Biochemist: The target is a thioredoxin domain-containing protein from Flavobacterium: MKNLKLVVALFLVSFGAFAQTESKVYAVVTKADWCPTCKEHGTRVITEVLPLYKEPVVSILVYDVTDSETKKASSVALESLGIDKEITKRNVTGEIAFINAKTKKIISRISVAKSNEQIKKAFDQAIIKSKLN

The starting nanobody, numbered sequentially along its chain, is: QVQLQESGGGLVQAGGSLRLSCAASGSPISKNTVTWYRQAPGKQREWVATMFDFAVLFYASSVEGRFTLSRDNAKNTVYLQMNSLKPEDTAVYYCNLVKRGRRYWGQGTQVTVSS

A model of the two together, with the target as the first chain:
């Protein structure tokens, strides 16, 4: 009994020590202070949905297009991750874009105007799709 | 198991500054979302600011430019630096941490801004 438990523990330790998640999604929130959708829905999404998703599987990022200064400042992280071109070619406020961290390609998008359940489903589907590629 | 302790509140004149602390135990703040809320007497709890685990920051429009979030991972503490305080900022300030879909609250710290 003790010897069998020791063998099982050694196998579990070996697998656990070398296993790590390979999937990662960048969830890029495009916002602006003048955006009506952001004003109406932003607080809800920030406080009720986004906190459910965290590292290492999801990185939350912000692209703030309120003015040229906020746009420049918020694009620095996007550029460092190699995803700025995918985000900036659409430039729609009040939207979450899900990007595969490995391929740097858009997985999907959803408006913050959608329900919490729809946004959560979009997160969960983006995570699943990131594992397939 | 997760516990949060707010501190740093007090009485301050309008235009003054305070720094609030939210010290956490039982989970690293660097791996969780930490949010500040406030509640004035007779009013609903109001969102103030959120720090995500990737250090992305969101602020309510009423405090943006005046309040600044920061953290010290070694002390497992999130800070809210409050500058240019107004009487409207008078409230009990609470920090909140989300872990595995569950919210944990501190006891709150009173901030009073006199005119």
């Amino acid at each position: 009994m003790k010897n069998l438990k020791l063998v099982v523990a050694l196998f579990l330790v070996s697998f656990g020590a070398f296993a790590q998640t390979e999937s990662k999604v960048y969830a890029v929130v495009t916002k602006a202070d003048w955006c009506p959708t952001c004003k109406e829905h932003g607080t809800r999404v920030i406080t009720e949905v986004l906190p459910l998703y965290k590292e290492p599987v999801v990185s939350i990022l912000v692209y703030d297009v309120t003015d040229s200064e906020t746009k420049k400042a918020s694009s620095v992280a996007l550029e460092s991750l190699g995803i700025d071109k995918e985000i900036t070619k659409r430039n729609v406020t009040g939207e979450i874009a899900f990007i595969n961290a490995k391929t740097k390609k858009i997985i999907s998008r959803i408006s913050v105007a959608k329900s919490n359940e729809q946004i959560k489903k979009a997160f969960d589907q983006a995570i699943i799709k990131s594992k397939l590629n | 198991q997760v516990q949060l302790q707010e501190s740093g509140g007090g009485l301050v004149q309008a235009g003054g500054s305070l720094r609030l602390s939210c010290a956490a135990s039982g989970s690293p703040i660097s791996k969780n979302t930490v949010t500040w809320y406030r509640q004035a007497p007779g009013k609903q709890r109001e969102w103030v600011a959120t720090m995500f685990d990737f250090a992305v920051l969101f602020y309510a429009s009423s405090v943006e430019g005046r309040f600044t979030l920061s953290r010290d991972n070694a002390k497992n503490t999130v800070y809210l630096q409050m500058n240019s305080l107004k009487p409207e900022d008078t409230a009990v300030y609470y920090c909140n941490l989300v872990k595995r879909g569950r919210r944990y609250w501190g006891q709150g710290t009173q901030v009073t801004v006199s005119s």

Structural biologist: The structures and binding effects are all predictions, not measurements, and may be mistaken.

Biochemist: What does T to R at position 33, in CDR1, do?

Structural biologist: It comes out behind in the prediction. The binder's T33 rests against target P51, whereas the arginine variant has no reliable placement. A long, charged side chain may fit poorly beside that proline ring.

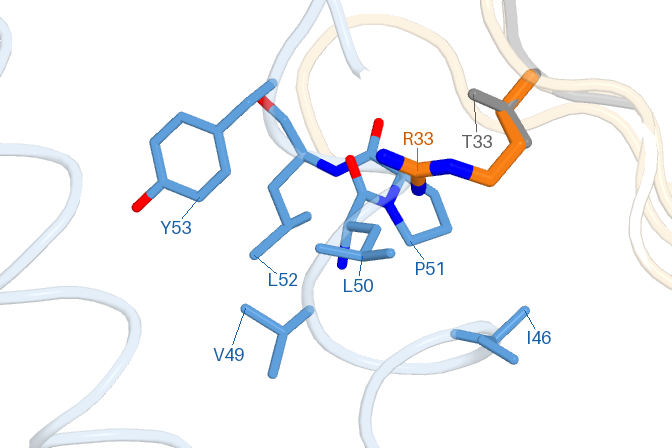
T to R at position 33, overlaid on the earlier pose near target L50, P51 and L52, with the old side chain gray, the new one orange and target residues blue. Dashes in these pictures mark polar contacts in a single prediction; the description keeps to bonds found in a majority of the models.

Biochemist: And G to R at position 101, in CDR3?

Structural biologist: That is computed to be favorable and becomes the baseline. Glycine only grazes target L52, while arginine lies against it, plausibly using the nonpolar stretch of its side chain. The binder also shifts: its N32 loses a hydrogen bond to target K54, and its F52 gains a backbone hydrogen bond to that lysine.

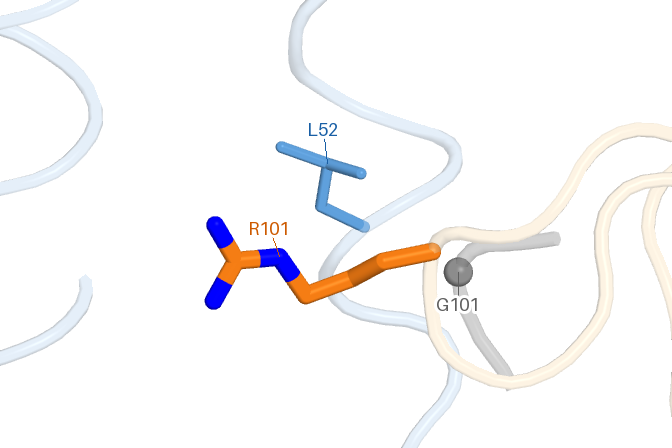
G to R at position 101, with target L52.

Biochemist: What about R to K at position 103, in the same loop?

Structural biologist: Predicted affinity is lower, so arginine stays. R103 hydrogen-bonds to the backbone of target T47, and lysine, despite its matching charge, finds no lasting partner. New contacts elsewhere, including a salt bridge from binder E64 to target K31, apparently don't compensate.

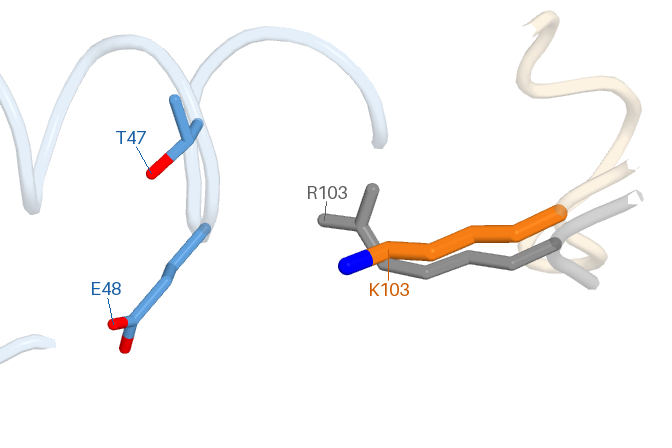
R to K at position 103, with target T47 and E48.

Biochemist: How does D to F at position 53, in CDR2, fare?

Structural biologist: It falls far behind in the prediction. D53 has no stable target contact in the baseline, yet with phenylalanine the binder cannot be placed with confidence. The contacts don't explain this loss.

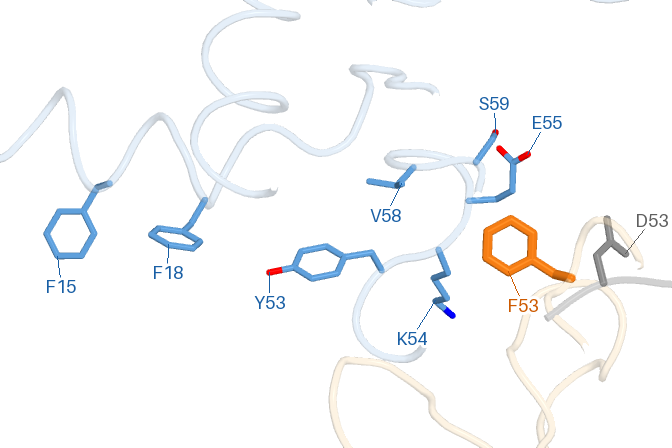
D to F at position 53, with target residues including Y53, K54 and E55.

Biochemist: Suppose we combine F to S at position 52 with V to F at position 98?

Structural biologist: The pair is computed to be strongly unfavorable. In the baseline, F52 of CDR2 sits against target I46, L50, P51 and I60, and V98 of CDR3 touches P51. The variant yields no trustworthy complex. Small, polar serine could leave that hydrophobic patch uncovered, but the two edits' effects can't be separated.

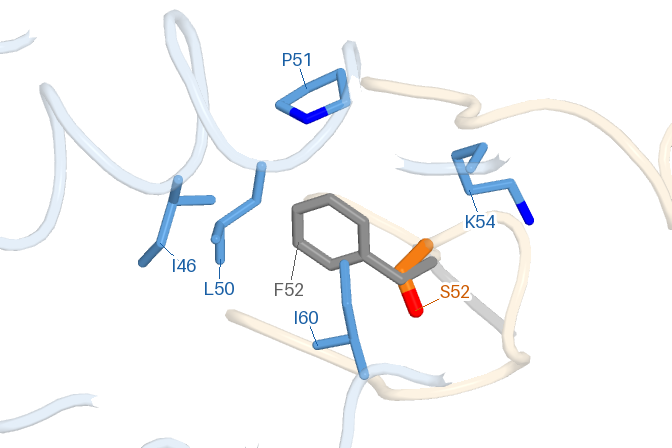
F to S at position 52, overlaid on the earlier pose, with target I46, L50, P51, K54 and I60.

Biochemist: What happens with F to L at position 58, in CDR2?

Structural biologist: Predicted affinity drops. The binder's F58 contacts target K31, I46 and V62, while leucine reaches only I46 and V62. The pose moves, costing binder T50 its contact with I46 and binder F52 its backbone hydrogen bond to target K54. Leucine is hydrophobic too, so size or shape may matter here.

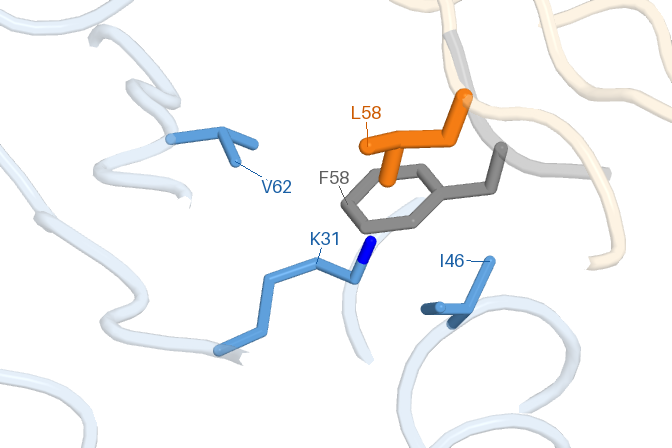
F to L at position 58, with target K31, I46 and V62.

Biochemist: And K to Q at position 31, in the binder's CDR1?

Structural biologist: The prediction is essentially unchanged, and the baseline stands. Either side chain merely brushes target K54, which suggests the charge matters little here. Binder F52 loses contact with target I60 without evident cost.

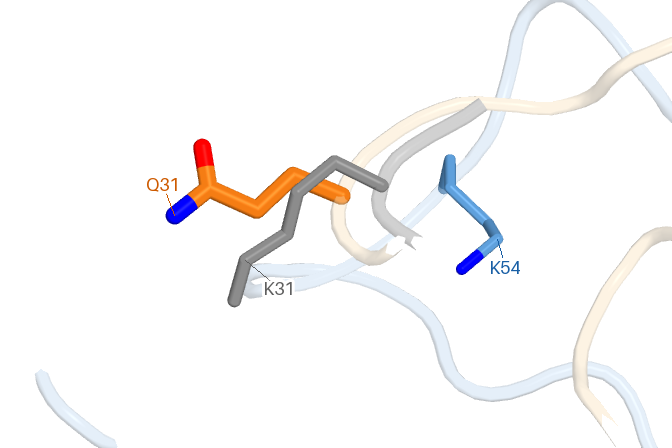
K to Q at position 31, with target K54.

Biochemist: What does T to V at position 33 give?

Structural biologist: It comes out ahead in the prediction and is carried forward. Valine keeps threonine's branched shape but replaces the hydroxyl with a methyl group, and it touches target K54 as well as P51. A compact, nonpolar group seems to suit this spot, consistent with arginine's poor showing. Elsewhere, binder D53 gains a salt bridge to K54, while binder F52 and F58 lose contact with target I46 and K31, respectively.

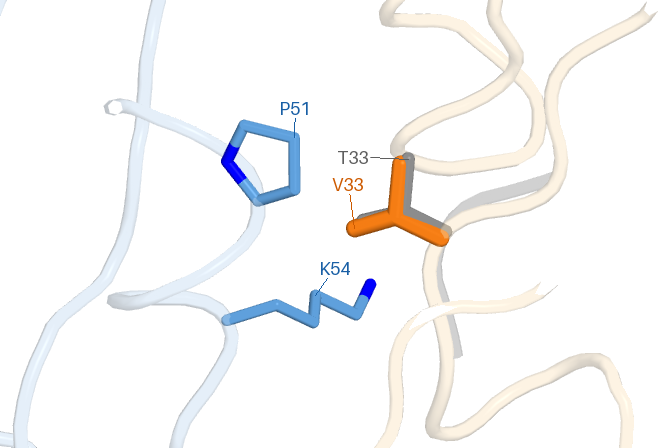
T to V at position 33, with target P51 and K54.

Biochemist: How about F to D at position 52?

Structural biologist: Predicted affinity is much lower. The binder's phenylalanine covers target L50, P51 and I60, and with aspartate no dependable pose emerges. The likely reason is that the edit removes hydrophobic packing and puts a charge against a surface that cannot replace its surrounding water.

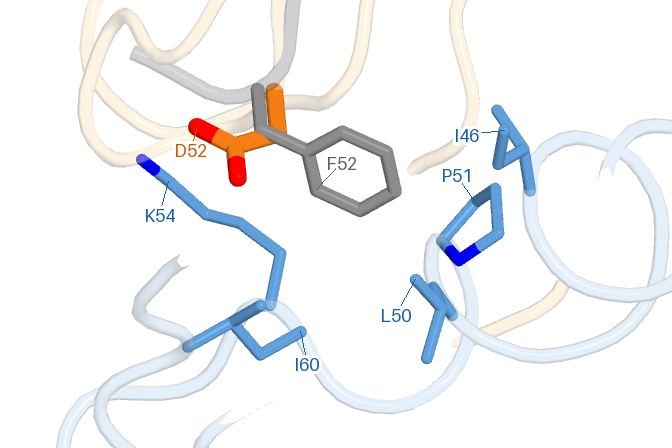
F to D at position 52, overlaid on the earlier pose, with target I46, L50, P51, K54 and I60.

Biochemist: And F to P at position 58?

Structural biologist: That is computed to be highly unfavorable. F58 leans on target I46 and V62, whereas the proline variant's placement is uncertain. Proline has much less reach and constrains the backbone, and either could contribute.

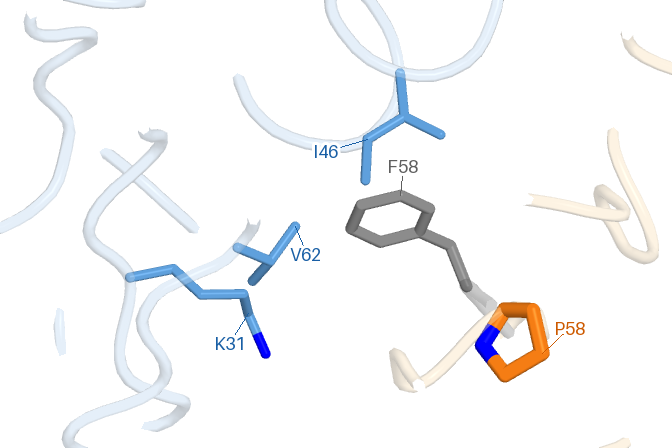
F to P at position 58, with target K31, I46 and V62.

Biochemist: What of F to Y at position 58?

Structural biologist: It comes out far behind in the prediction. Tyrosine still meets target I46 and V62, but the binder shifts and its F52 loses the backbone hydrogen bond to target K54. The added hydroxyl may be hard to accommodate, though the contacts hardly account for so large a drop.

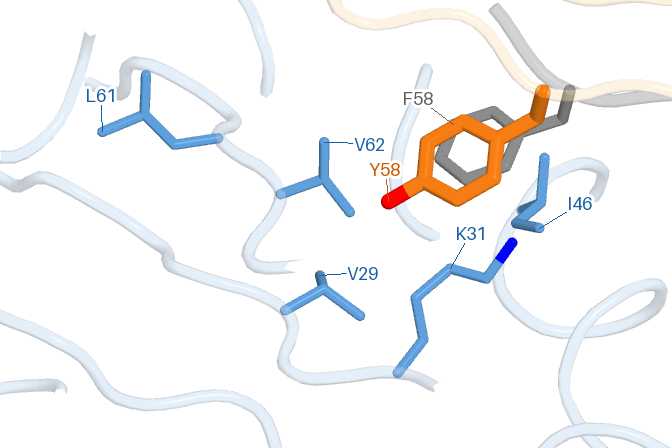
F to Y at position 58, with target residues including K31, I46 and V62.

Biochemist: And F to H at position 58?

Structural biologist: Predicted affinity falls sharply. Phenylalanine's fit against target I46 and V62 gives way to a complex too uncertain to interpret. Histidine is aromatic but smaller and more polar, probably a poor match for those aliphatic side chains.

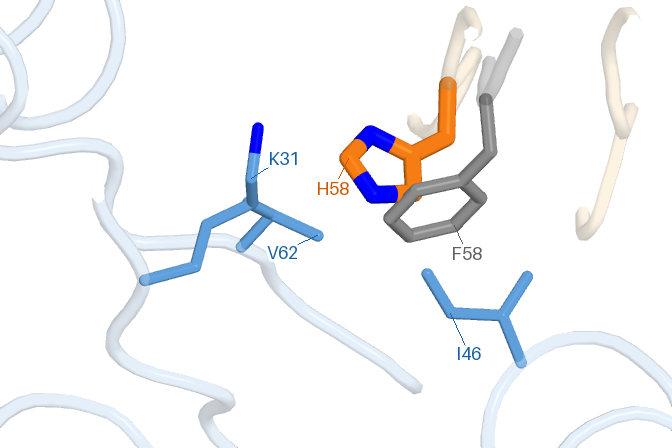
F to H at position 58, with target K31, I46 and V62.

Biochemist: What about V to W at position 98 together with R to K at position 103?

Structural biologist: This variant is computed to be favorable, and both edits enter the baseline. Where valine touches only target P51, the broad tryptophan ring spans P51 and L52. Lysine gives up arginine's hydrogen bond to the target T47 backbone and makes no lasting contact. Since the lysine edit alone is unfavorable in an earlier baseline, tryptophan is the likelier source of the gain, but this variant doesn't isolate it.

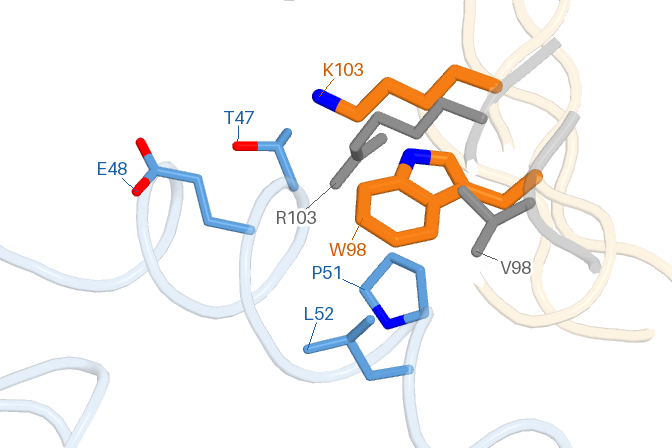
V to W at position 98 and R to K at position 103, with target T47, E48, P51 and L52.

Biochemist: From there, what does K to H at position 103 do?

Structural biologist: It lowers predicted affinity, so lysine remains. Neither residue holds a steady contact with the target, but binder R101 loses its packing against target L52. The effect may therefore be indirect, through the shape of CDR3.

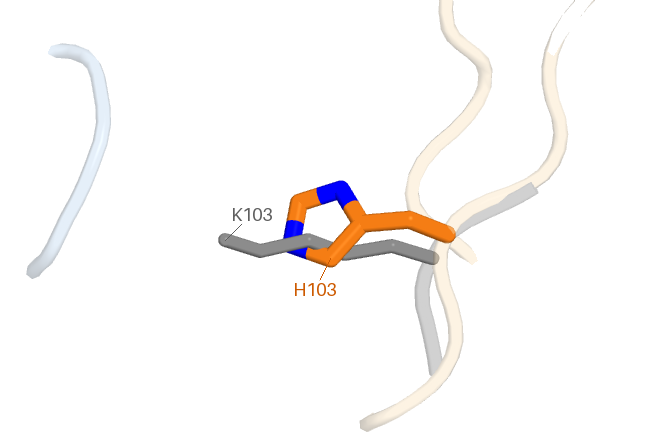
K to H at position 103, with no target residue near enough to be drawn.

Biochemist: How does V to T at position 56, in CDR2, turn out?

Structural biologist: It is about level in the prediction, and valine is kept. V56 touches target I60. Threonine retains that contact, reaches target L61 and hydrogen-bonds to the I60 backbone. The new bond may only repay the cost of stripping water from the hydroxyl.

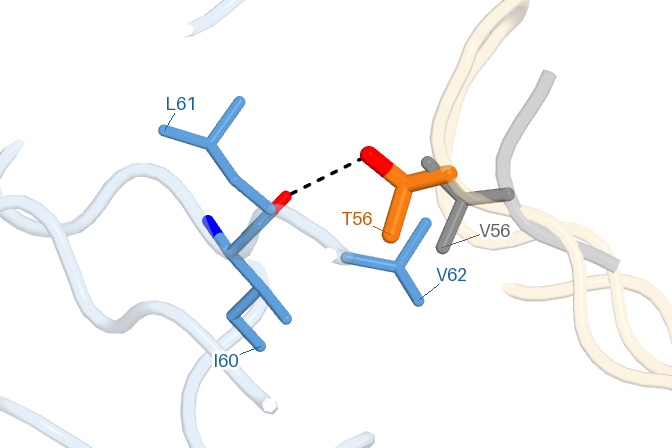
V to T at position 56, with target I60, L61 and V62.

Biochemist: And F to M at position 58?

Structural biologist: That is computed to be very unfavorable. In this baseline, F58 contacts target K31, I46, L50 and V62. Methionine keeps all but K31, which instead forms a salt bridge with binder E64, and binder F52 regains I46. Losing K31 is a weak explanation, since the favorable valine edit at position 33 loses that contact too. A flexible chain may simply fill the site less well than a flat, nonpolar ring.

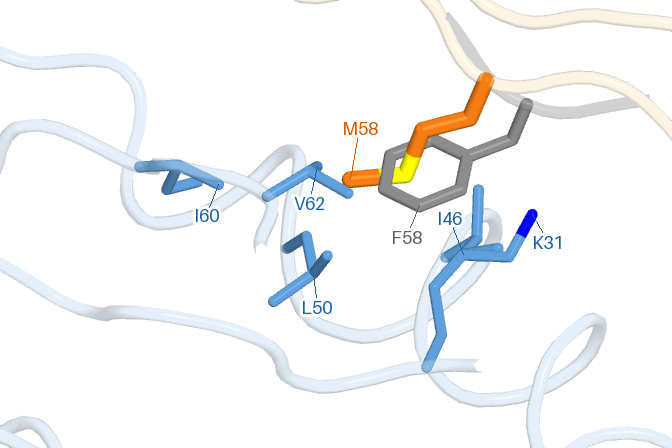
F to M at position 58, with target K31, I46, L50, I60 and V62.

Biochemist: What happens with W to V at position 98?

Structural biologist: It comes out behind in the prediction, so tryptophan stays. Valine holds on to target P51 but no longer reaches target L52. With binder K103 unchanged, this isolates a benefit of tryptophan, probably its wider hydrophobic coverage.

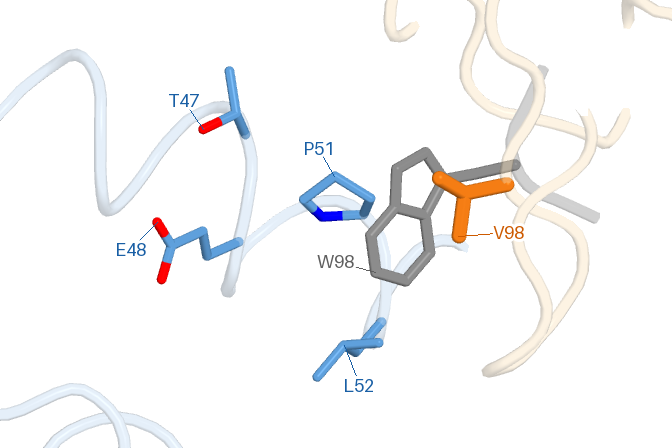
W to V at position 98, with target T47, E48, P51 and L52.

Biochemist: Which design is best overall?

Structural biologist: The one with T to V at position 33, V to W at position 98, G to R at position 101 and R to K at position 103. Its interface is modelled with confidence, and its predicted affinity is much higher than the starting design's. Its sequence is: QVQLQESGGGLVQAGGSLRLSCAASGSPISKNVVTWYRQAPGKQREWVATMFDFAVLFYASSVEGRFTLSRDNAKNTVYLQMNSLKPEDTAVYYCNLWKRRRKYWGQGTQVTVSS

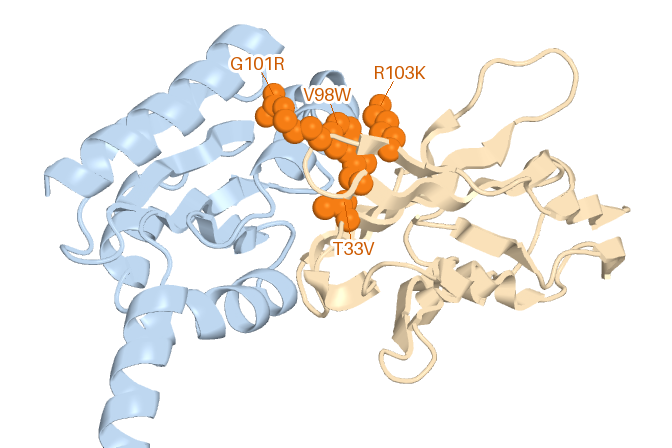
The whole final complex, with the target pale blue, the binder pale orange and side chains that differ from the start as orange spheres.

Biochemist: So what does this target want from a binder?

Structural biologist: The predictions favor well-fitted nonpolar cover over the target's helical I46, L50, P51 and L52 and its strand residues I60 and V62. In the binder, that means phenylalanine at positions 52 and 58, compact valine at 33, broad tryptophan at 98, and a side chain at 101 that reaches target L52, as arginine does. Framework W47 also lies against target T43, I46 and T47, though no variant tests it.

They disfavor arginine at binder position 33, aspartate at 52, phenylalanine at 53 and histidine at 103. Position 58 looks especially exacting, as leucine, proline, tyrosine, histidine and methionine all lower predicted affinity. An extra hydrogen bond from position 56 brings no clear computed gain, so the predictions favor preserving the two CDR2 phenylalanines and extending the packing around target P51 and L52.